Designing a minibinder against a DUF305 domain-containing protein

The surface this binder covers is a long, mostly helical face of a DUF305 domain-containing protein from the Patescibacteria group. It is rich in methionine, leucine and aromatic side chains, with histidines near the middle and charged residues scattered along it. The starting design is a 64-residue minibinder that lays two helices across this face.

Target sequence: MMGGSYTQTRDMDGYSGMHGAMNGMTMGLEGKTGDALDKAFLDGMIIHHEGAVEMAQTLLKGTKRPELIKLGNDIITAQTGEIQMMKDWRSNWFAQ

Starting binder sequence: SEILEELAEWFREMKEVEEKILKFLKKSIQKKSDKRLEKIKKLLEGGIEEIEEMIEEIEAEIAS

Here is the predicted structure of the unmutated complex.
């Protein structure tokens, strides 16, 4: 949860997704080996990056300052590119 | 603004989680060489640097 006072217009709740992704990545990696470990890292990283995009989108809604708008757009561009790269790796490495 | 402070806090927490993941990744690679994990490691290292930059920019905005 991103804190109790955040002012979201939708409760899909990037807070919950991001916290869940962070906790899931940390807990889900222990004890795994081989392909399961590689996939767990990759899946966790994809979810984590998706949370970062949601945060950047929230930042853009909350500001008219040009420097923050640029930061948010740069984040979205970089993270979206990395998400696609990791999804391509996942497809190539695990055949689905 | 309140959103800016919440975002800075979230990025700090994200950085902590990513640093923990990086530690596990390095340990896993040390145990057994793994080209897939090396690619993920490089991407994660770059992401941590980006988060540090984002925190600095957000904190500067809060202070202004």
């Amino acid at each position: 949860m991103m804190g109790g006072s955040y002012t979201q217009t939708r409760d899909m709740d990037g807070y919950s997704g991001m916290h869940g992704a962070m906790n899931g990545m940390t807990m889900g990696l222990e004890g795994k080996t081989g392909d399961a470990l590689d996939k767990a890292f990759l899946d966790g990283m994809i979810i984590h990056h998706e949370g970062a995009v949601e945060m950047a989108q929230t930042l853009l809604k909350g500001t008219k300052r040009p420097e923050l708008i640029k930061l948010g757009n740069d984040i979205i561009t970089a993270q979206t590119g990395e998400i696609q790269m990791m999804k391509d790796w996942r497809s190539n490495w695990f055949a689905q | 603004s309140e959103i800016l402070e919440e975002l800075a806090e979230w990025f700090r927490e994200m950085k902590e989680v990513e640093e923990k993941i990086l530690k596990f990744l390095k340990k896993s690679i040390q145990k057994k060489s793994d080209k897939r994990l090396e690619k993920i490691k490089k991407l994660l290292e770059g992401g941590i640097e980006e988060i540090e930059e984002m925190i600095e920019e957000i904190e500067a905005e809060i202070a202004s």

The interfaces here are computer models, and every effect on binding is predicted from them, not measured. Each variant makes one or more swaps in the incumbent, the best binder up to that point.

1. I21V/I40F. In the binder's first helix, I21 rests on target M25 and F41; in the second, I40 meets target L42, W89 and W93. The pair is predicted to strengthen binding and becomes the incumbent. V21 keeps only target F41, while F40 holds the old partners and adds target D38 and F41. The ring probably fills this aromatic patch more fully, though the swaps are not tested apart.

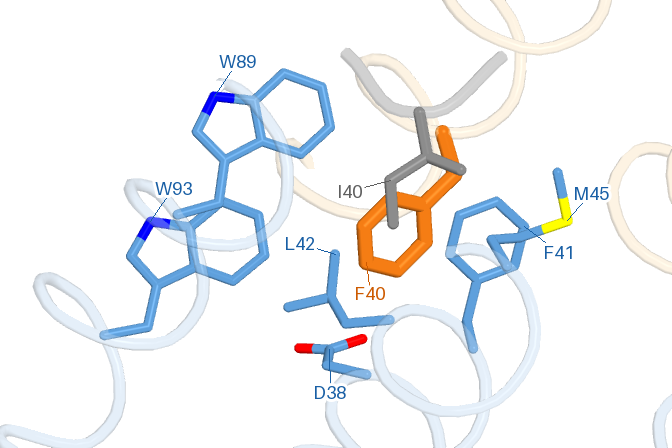
I40F among target F41, L42, W89 and W93, with the old side chain gray, the new one orange and target residues blue. In every panel, a dashed line is a polar contact in that particular model; the text follows the consensus of the predictions, so the two can differ.

2. W10F. The binder's tryptophan lies over target M18, G51, A52 and M55. Predicted affinity rises, and F10 is carried forward. It touches the same residues, so the contacts alone do not explain the gain. A smaller ring with no polar NH may sit more comfortably on the shallow surface formed by glycine and alanine.

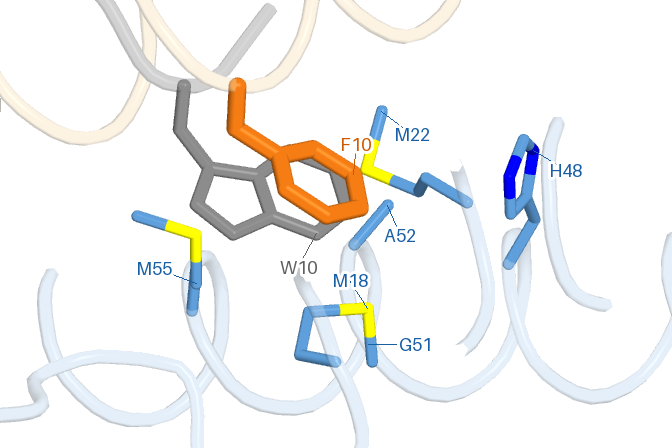
W10F beside target M18, G51, A52 and M55.

3. E61A. Near the end of the second helix, E61 forms a salt bridge with target R65 and touches target L68 and the like-charged E67. The prediction is essentially unchanged, and the incumbent stays. Alanine only grazes target R65 and L68, while binder S64 gains a hydrogen bond to that arginine. This bond and the relief of repulsion may offset the lost bridge.

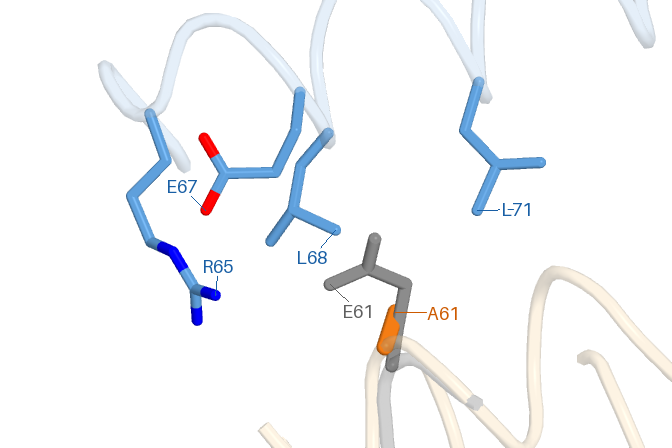
E61A near target R65, E67 and L68.

4. F10H/R36V. Binder F10 covers target M18, G51, A52 and M55, while R36 pairs with target D35 and D38 and leans on W93. The variant comes out far behind in the prediction, with no reliable placement on the target. Putting a polar ring on a nonpolar patch and removing salt bridges could each be costly.

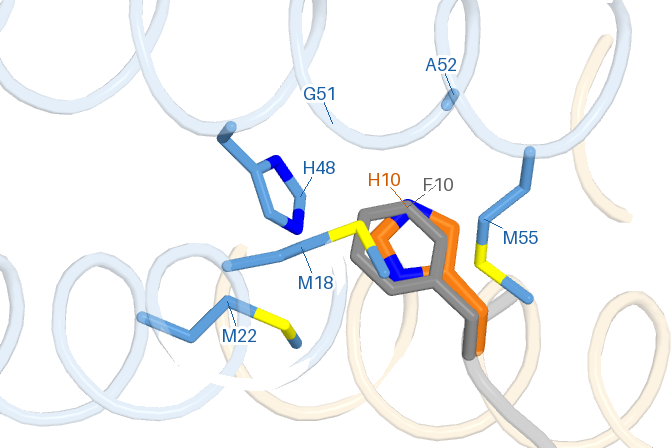
F10H with target M18, G51, A52 and M55.

5. M14T/V17H/R36K/I58F. In the first helix, M14 touches target H48 and H49, and V17 target M22, T26 and H48. In the second, R36 bridges to target D35 and D38, and I58 meets target L71. Predicted affinity falls sharply. The model finds no dependable arrangement, so the loss cannot be traced to any one swap.

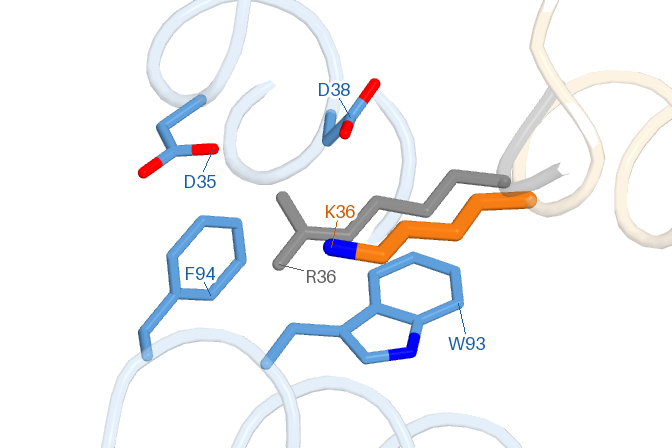
R36K near target D35, D38 and W93.

6. I3V/L7A/M54I. Binder I3 lies against target T58 and L59, L7 against target M55 and I75, and M54 against target I75. The modelled interface improves, and all three swaps are kept. V3 retains target T58, A7 target M55, and I54 target I75. Nearby, binder F11, M14 and E18 gain packing against target M55, A52 and H48 respectively, which suggests that less bulk at this end lets the first helix settle closer.

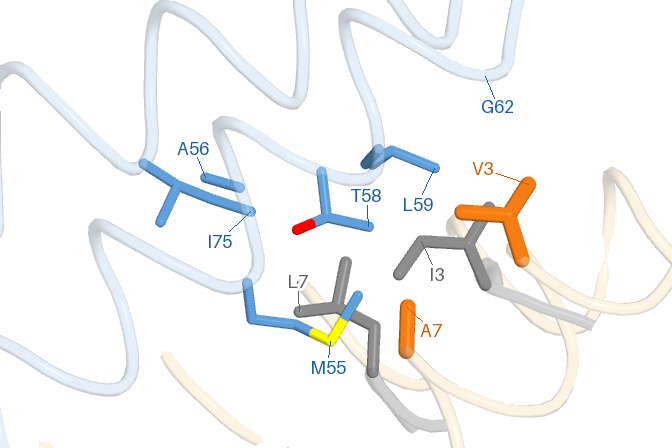
I3V and L7A facing target M55, T58, L59 and I75.

7. E6Y/E13T. Both glutamates belong to the first helix, where E6 touches target M55 and E13 hydrogen-bonds to target H19. The predicted effect is strongly negative. No trustworthy complex emerges; losing the histidine contact or the negative charge might matter, but there are no new contacts to judge from.

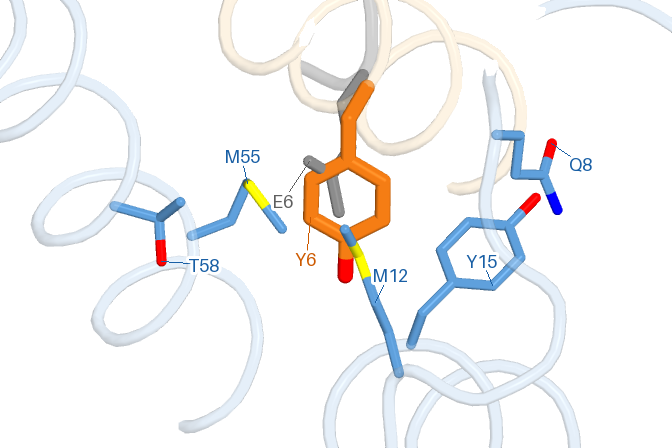
E6Y with target Y15, M55 and T58.

8. V17K. The binder's valine sits against target M22 and H48. Predicted affinity holds about level, so the incumbent keeps V17. Lysine still touches target M22 but leaves H48. The position seems exposed enough for the lysine's carbon chain to pack while its charge stays in water.

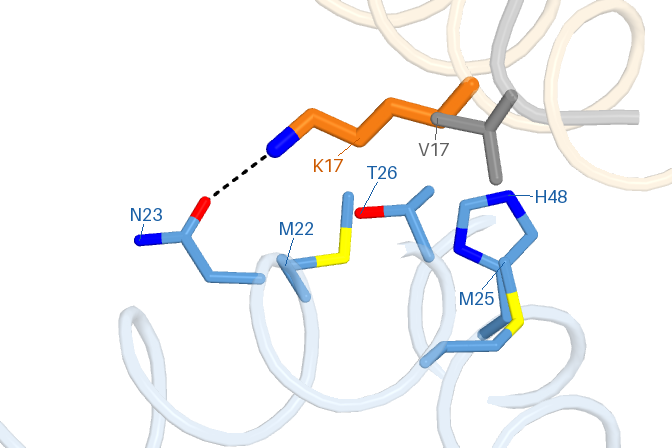
V17K beside target M22, T26 and H48.

9. E13R/E16S/K20G. Binder E13 hydrogen-bonds to target H19, E16 has no consistent partner, and K20 rests on target T26. Together the swaps are predicted to weaken binding greatly, and the binder's position becomes uncertain. Serine and especially glycine may destabilize the first helix, and the charge reversal beside target H19 could add to the cost.

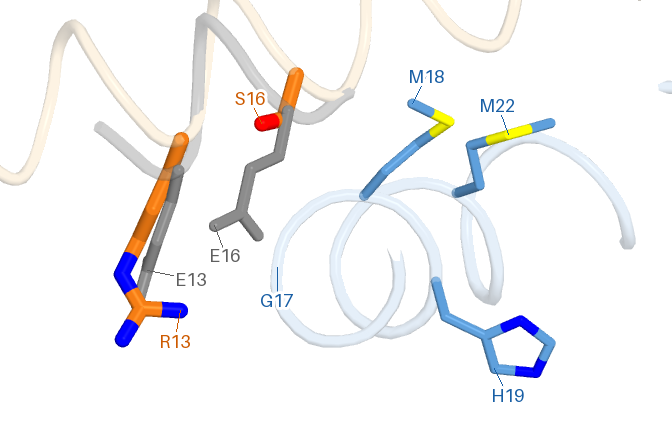
E13R and E16S near target M18, H19 and M22.

10. L4T/E18M/L44F. Binder L4 touches target L68, E18 lies on target M45 and hydrogen-bonds to H48, and L44 meets target F41 and M45. The modelled interface deteriorates badly. T4 still reaches target L68, but binder M18 and F44 each keep only target M45. Losing the hydrogen bond is a plausible cause, as is a poor fit for the rigid ring at position 44.

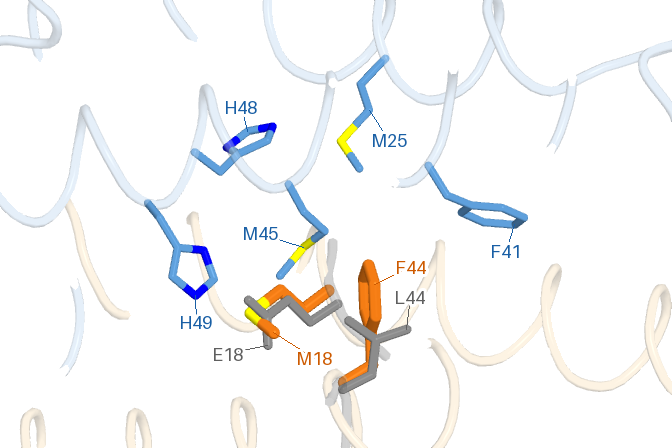
E18M and L44F around target F41, M45 and H48.

11. A7D/R36H/F40E/E61D. Binder A7 touches target M55, and F40 occupies the patch around target F41, W89 and W93. R36 makes salt bridges to target D35 and D38, as E61 does to target R65. Predicted affinity drops steeply, with no convincing bound arrangement. The likeliest trouble is carboxylates on nonpolar surfaces, with E40 also close to target D38.

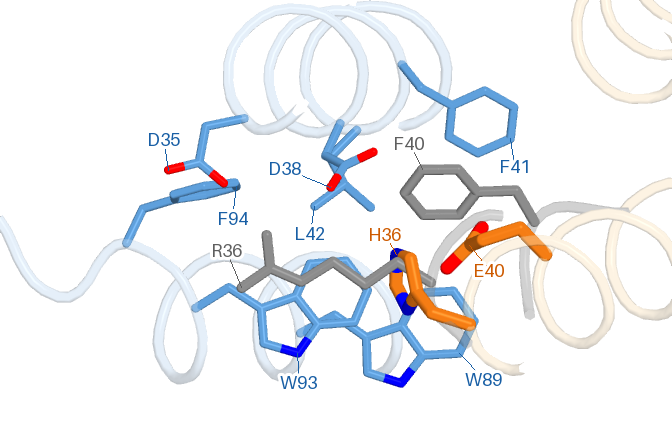
F40E and R36H, laid onto the earlier design's pose, with target D35, D38, F41 and W93.

12. E57K. This second-helix glutamate rests on target L71. The predicted effect is neutral, and the swap is not kept. Lysine makes the same contact, suggesting that the target leucine meets the carbon stem of either side chain and that the charge matters little.

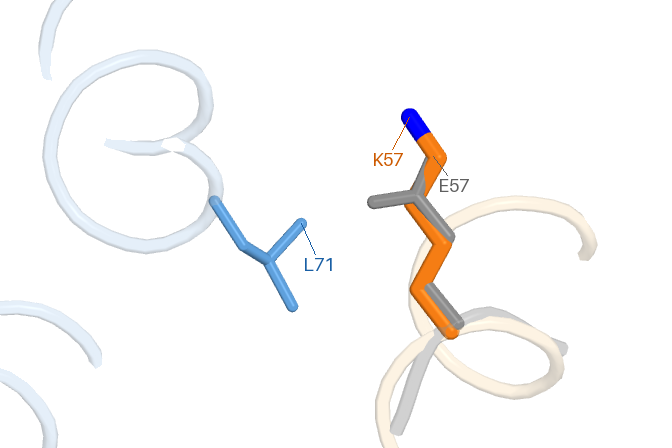
E57K beside target L71.

13. F11M/E13Y/R36K/L43Y. Binder F11 contacts target A52, M55 and I75, and L43 target F41, E82, M86 and W89. E13 bonds to target H19, and R36 to target D35 and D38. In the prediction this variant falls far behind and cannot be placed reliably. Reshaping hydrophobic contacts on both helices may be too disruptive, though the other swaps could contribute.

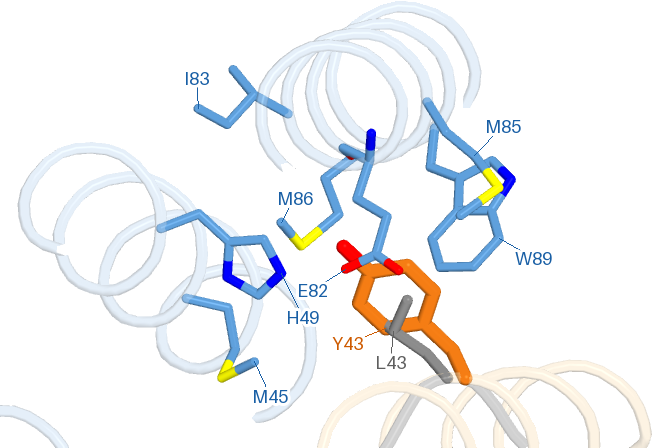
L43Y, laid onto the earlier design's pose, near target E82, M86 and W89.

14. I58R. Late in the second helix, I58 only brushes target L71. The swap is predicted to weaken binding severely, leaving no well-defined complex. So light a contact does not explain the loss. Arginine may bring charge and length too near the target's leucines, or disturb the binder's own fold.

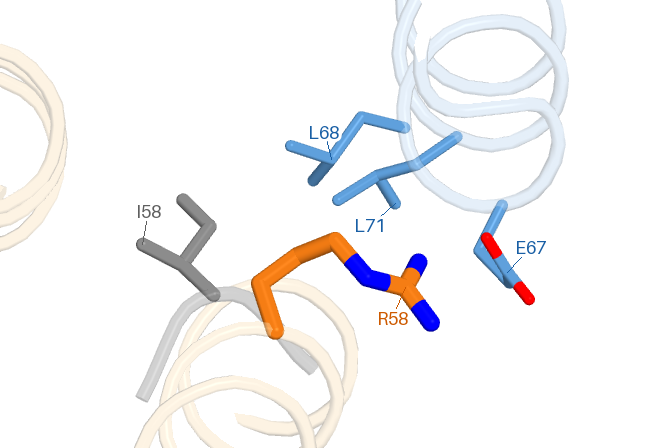
I58R, laid onto the earlier design's pose, with target E67, L68 and L71.

15. R36M/F40Y. Binder R36 pairs with target D35 and D38, and one turn along, F40 nestles among target D38, F41, L42, W89 and W93. Predicted affinity falls a long way. M36 keeps only target W93, while Y40 gains a hydrogen bond to target D38 and loses L42. The new bond apparently cannot make up for the missing salt bridges and altered packing.

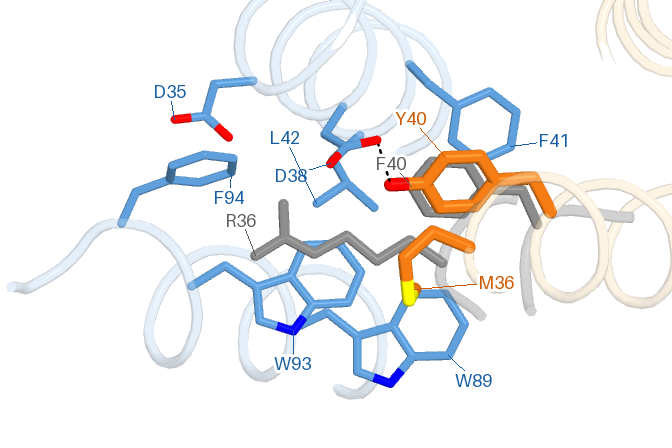
F40Y and R36M among target D35, D38, L42 and W93.

16. F10L/L25S/L43A/I58L. Binder F10 covers target G51, A52 and M55, and L25 touches target F41. L43 spans target F41, E82, M86 and W89, while I58 skims target L71. The predicted effect is large and negative, and the model cannot settle on a placement. Shrinking positions 10, 25 and 43 together probably removes too much hydrophobic surface.

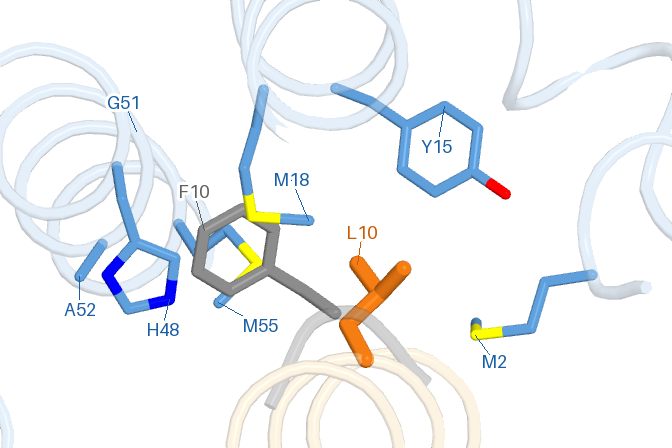
F10L facing target G51, A52 and M55.

17. M14H/V17T/E18D/E50R. Binder M14, V17 and E18 surround target H48, with E18 hydrogen-bonded to it, and also touch target A52, M22 and M45 respectively. Binder E50 sits near the like-charged target E82. This variant comes out ahead in the prediction and becomes the incumbent. H14 hydrogen-bonds to both the side chain and backbone of target H48, T17 packs against that histidine, and D18 preserves the acid's bond to it. R50 touches target A78 and forms a salt bridge with E82. Both the richer polar network and the switch from repulsion to attraction may help, but neither is isolated.

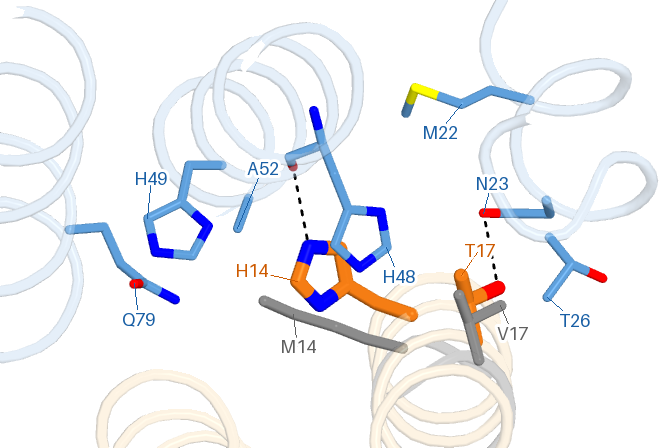
M14H and V17T around target M22, H48 and A52.

18. E53L. In the second helix, E53 makes only glancing contact with target L71. Predicted affinity scarcely moves, and the incumbent stands. Leucine does pack against target L71, but perhaps at a spot too exposed to add much.

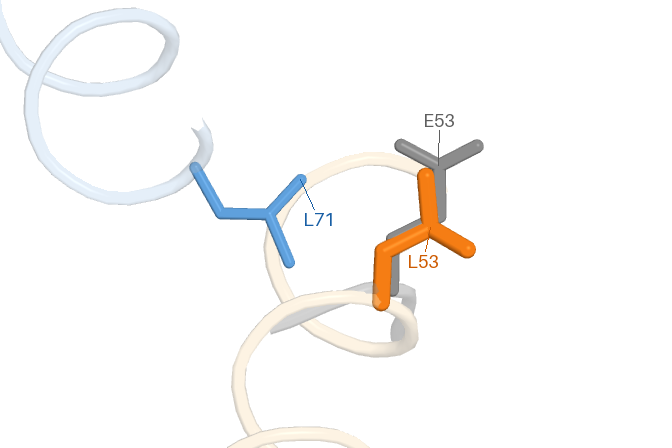
E53L beside target L71.

19. F11W/E13D/L37R/F40N. Binder F11 contacts target A52, M55, A56 and I75, and E13 now has no regular partner. Binder L37 meets the target's own L37, and F40 fills the aromatic patch. The modelled interface deteriorates greatly. W11 loses target M55 and A56, N40 keeps only target F41, and D13 hardly reaches target H19. R37 adds a salt bridge to target D38, while binder H14 loses its bond to the backbone of target H48. The lost packing probably outweighs the new charge pair.

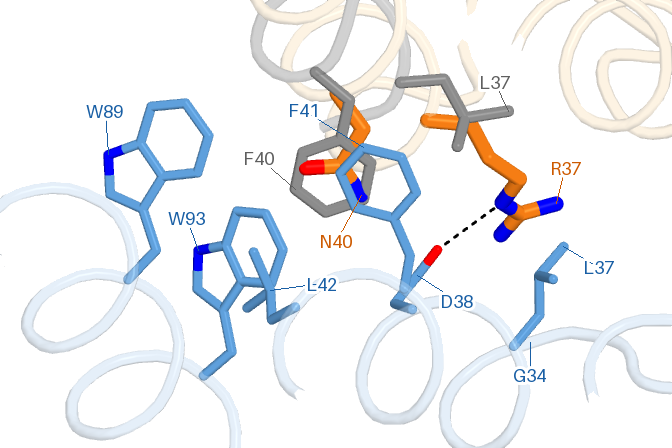
F40N and L37R with target L37, D38, F41, W89 and W93.

The best design overall is variant 17, which comes out far ahead of the start in the prediction. It carries I3V/L7A/W10F/M14H/V17T/E18D/I21V/I40F/E50R/M54I.

Final binder sequence: SEVLEEAAEFFREHKETDEKVLKFLKKSIQKKSDKRLEKFKKLLEGGIERIEEIIEEIEAEIAS

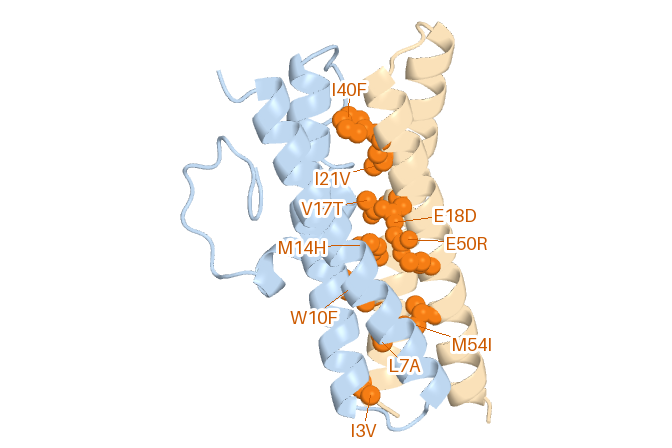
The whole final complex, with the target pale blue, the binder pale orange and side chains that differ from the start as orange spheres.

The predictions favor a binder with well-fitted hydrophobic side chains on either side of a polar centre. On one side, binder F40 sits among target F41, L42, W89 and W93, supported by leucines at binder positions 25, 43 and 44. On the other, binder F10 and F11 cover the surface around target A52 and M55, with small residues at positions 3 and 7 and I54 against target L59, L71 and I75. Phenylalanine over tryptophan at position 10 is the only predicted gain traced to a single swap.

At the centre, the models favor hydrogen-bonding side chains at binder positions 14 and 18, facing target H48. They also favor arginine at 36, opposite target D35 and D38, and at 50, opposite target E82, though this evidence comes from combined swaps. Binder positions 17, 53, 57 and 61 each accept a quite different side chain with little predicted effect.

The predictions argue against arginine at binder position 58. With less certainty about individual causes, they also disfavor polar groups at 10 or 40, replacing R36, resizing F11 or L43, and putting glycine within the first helix.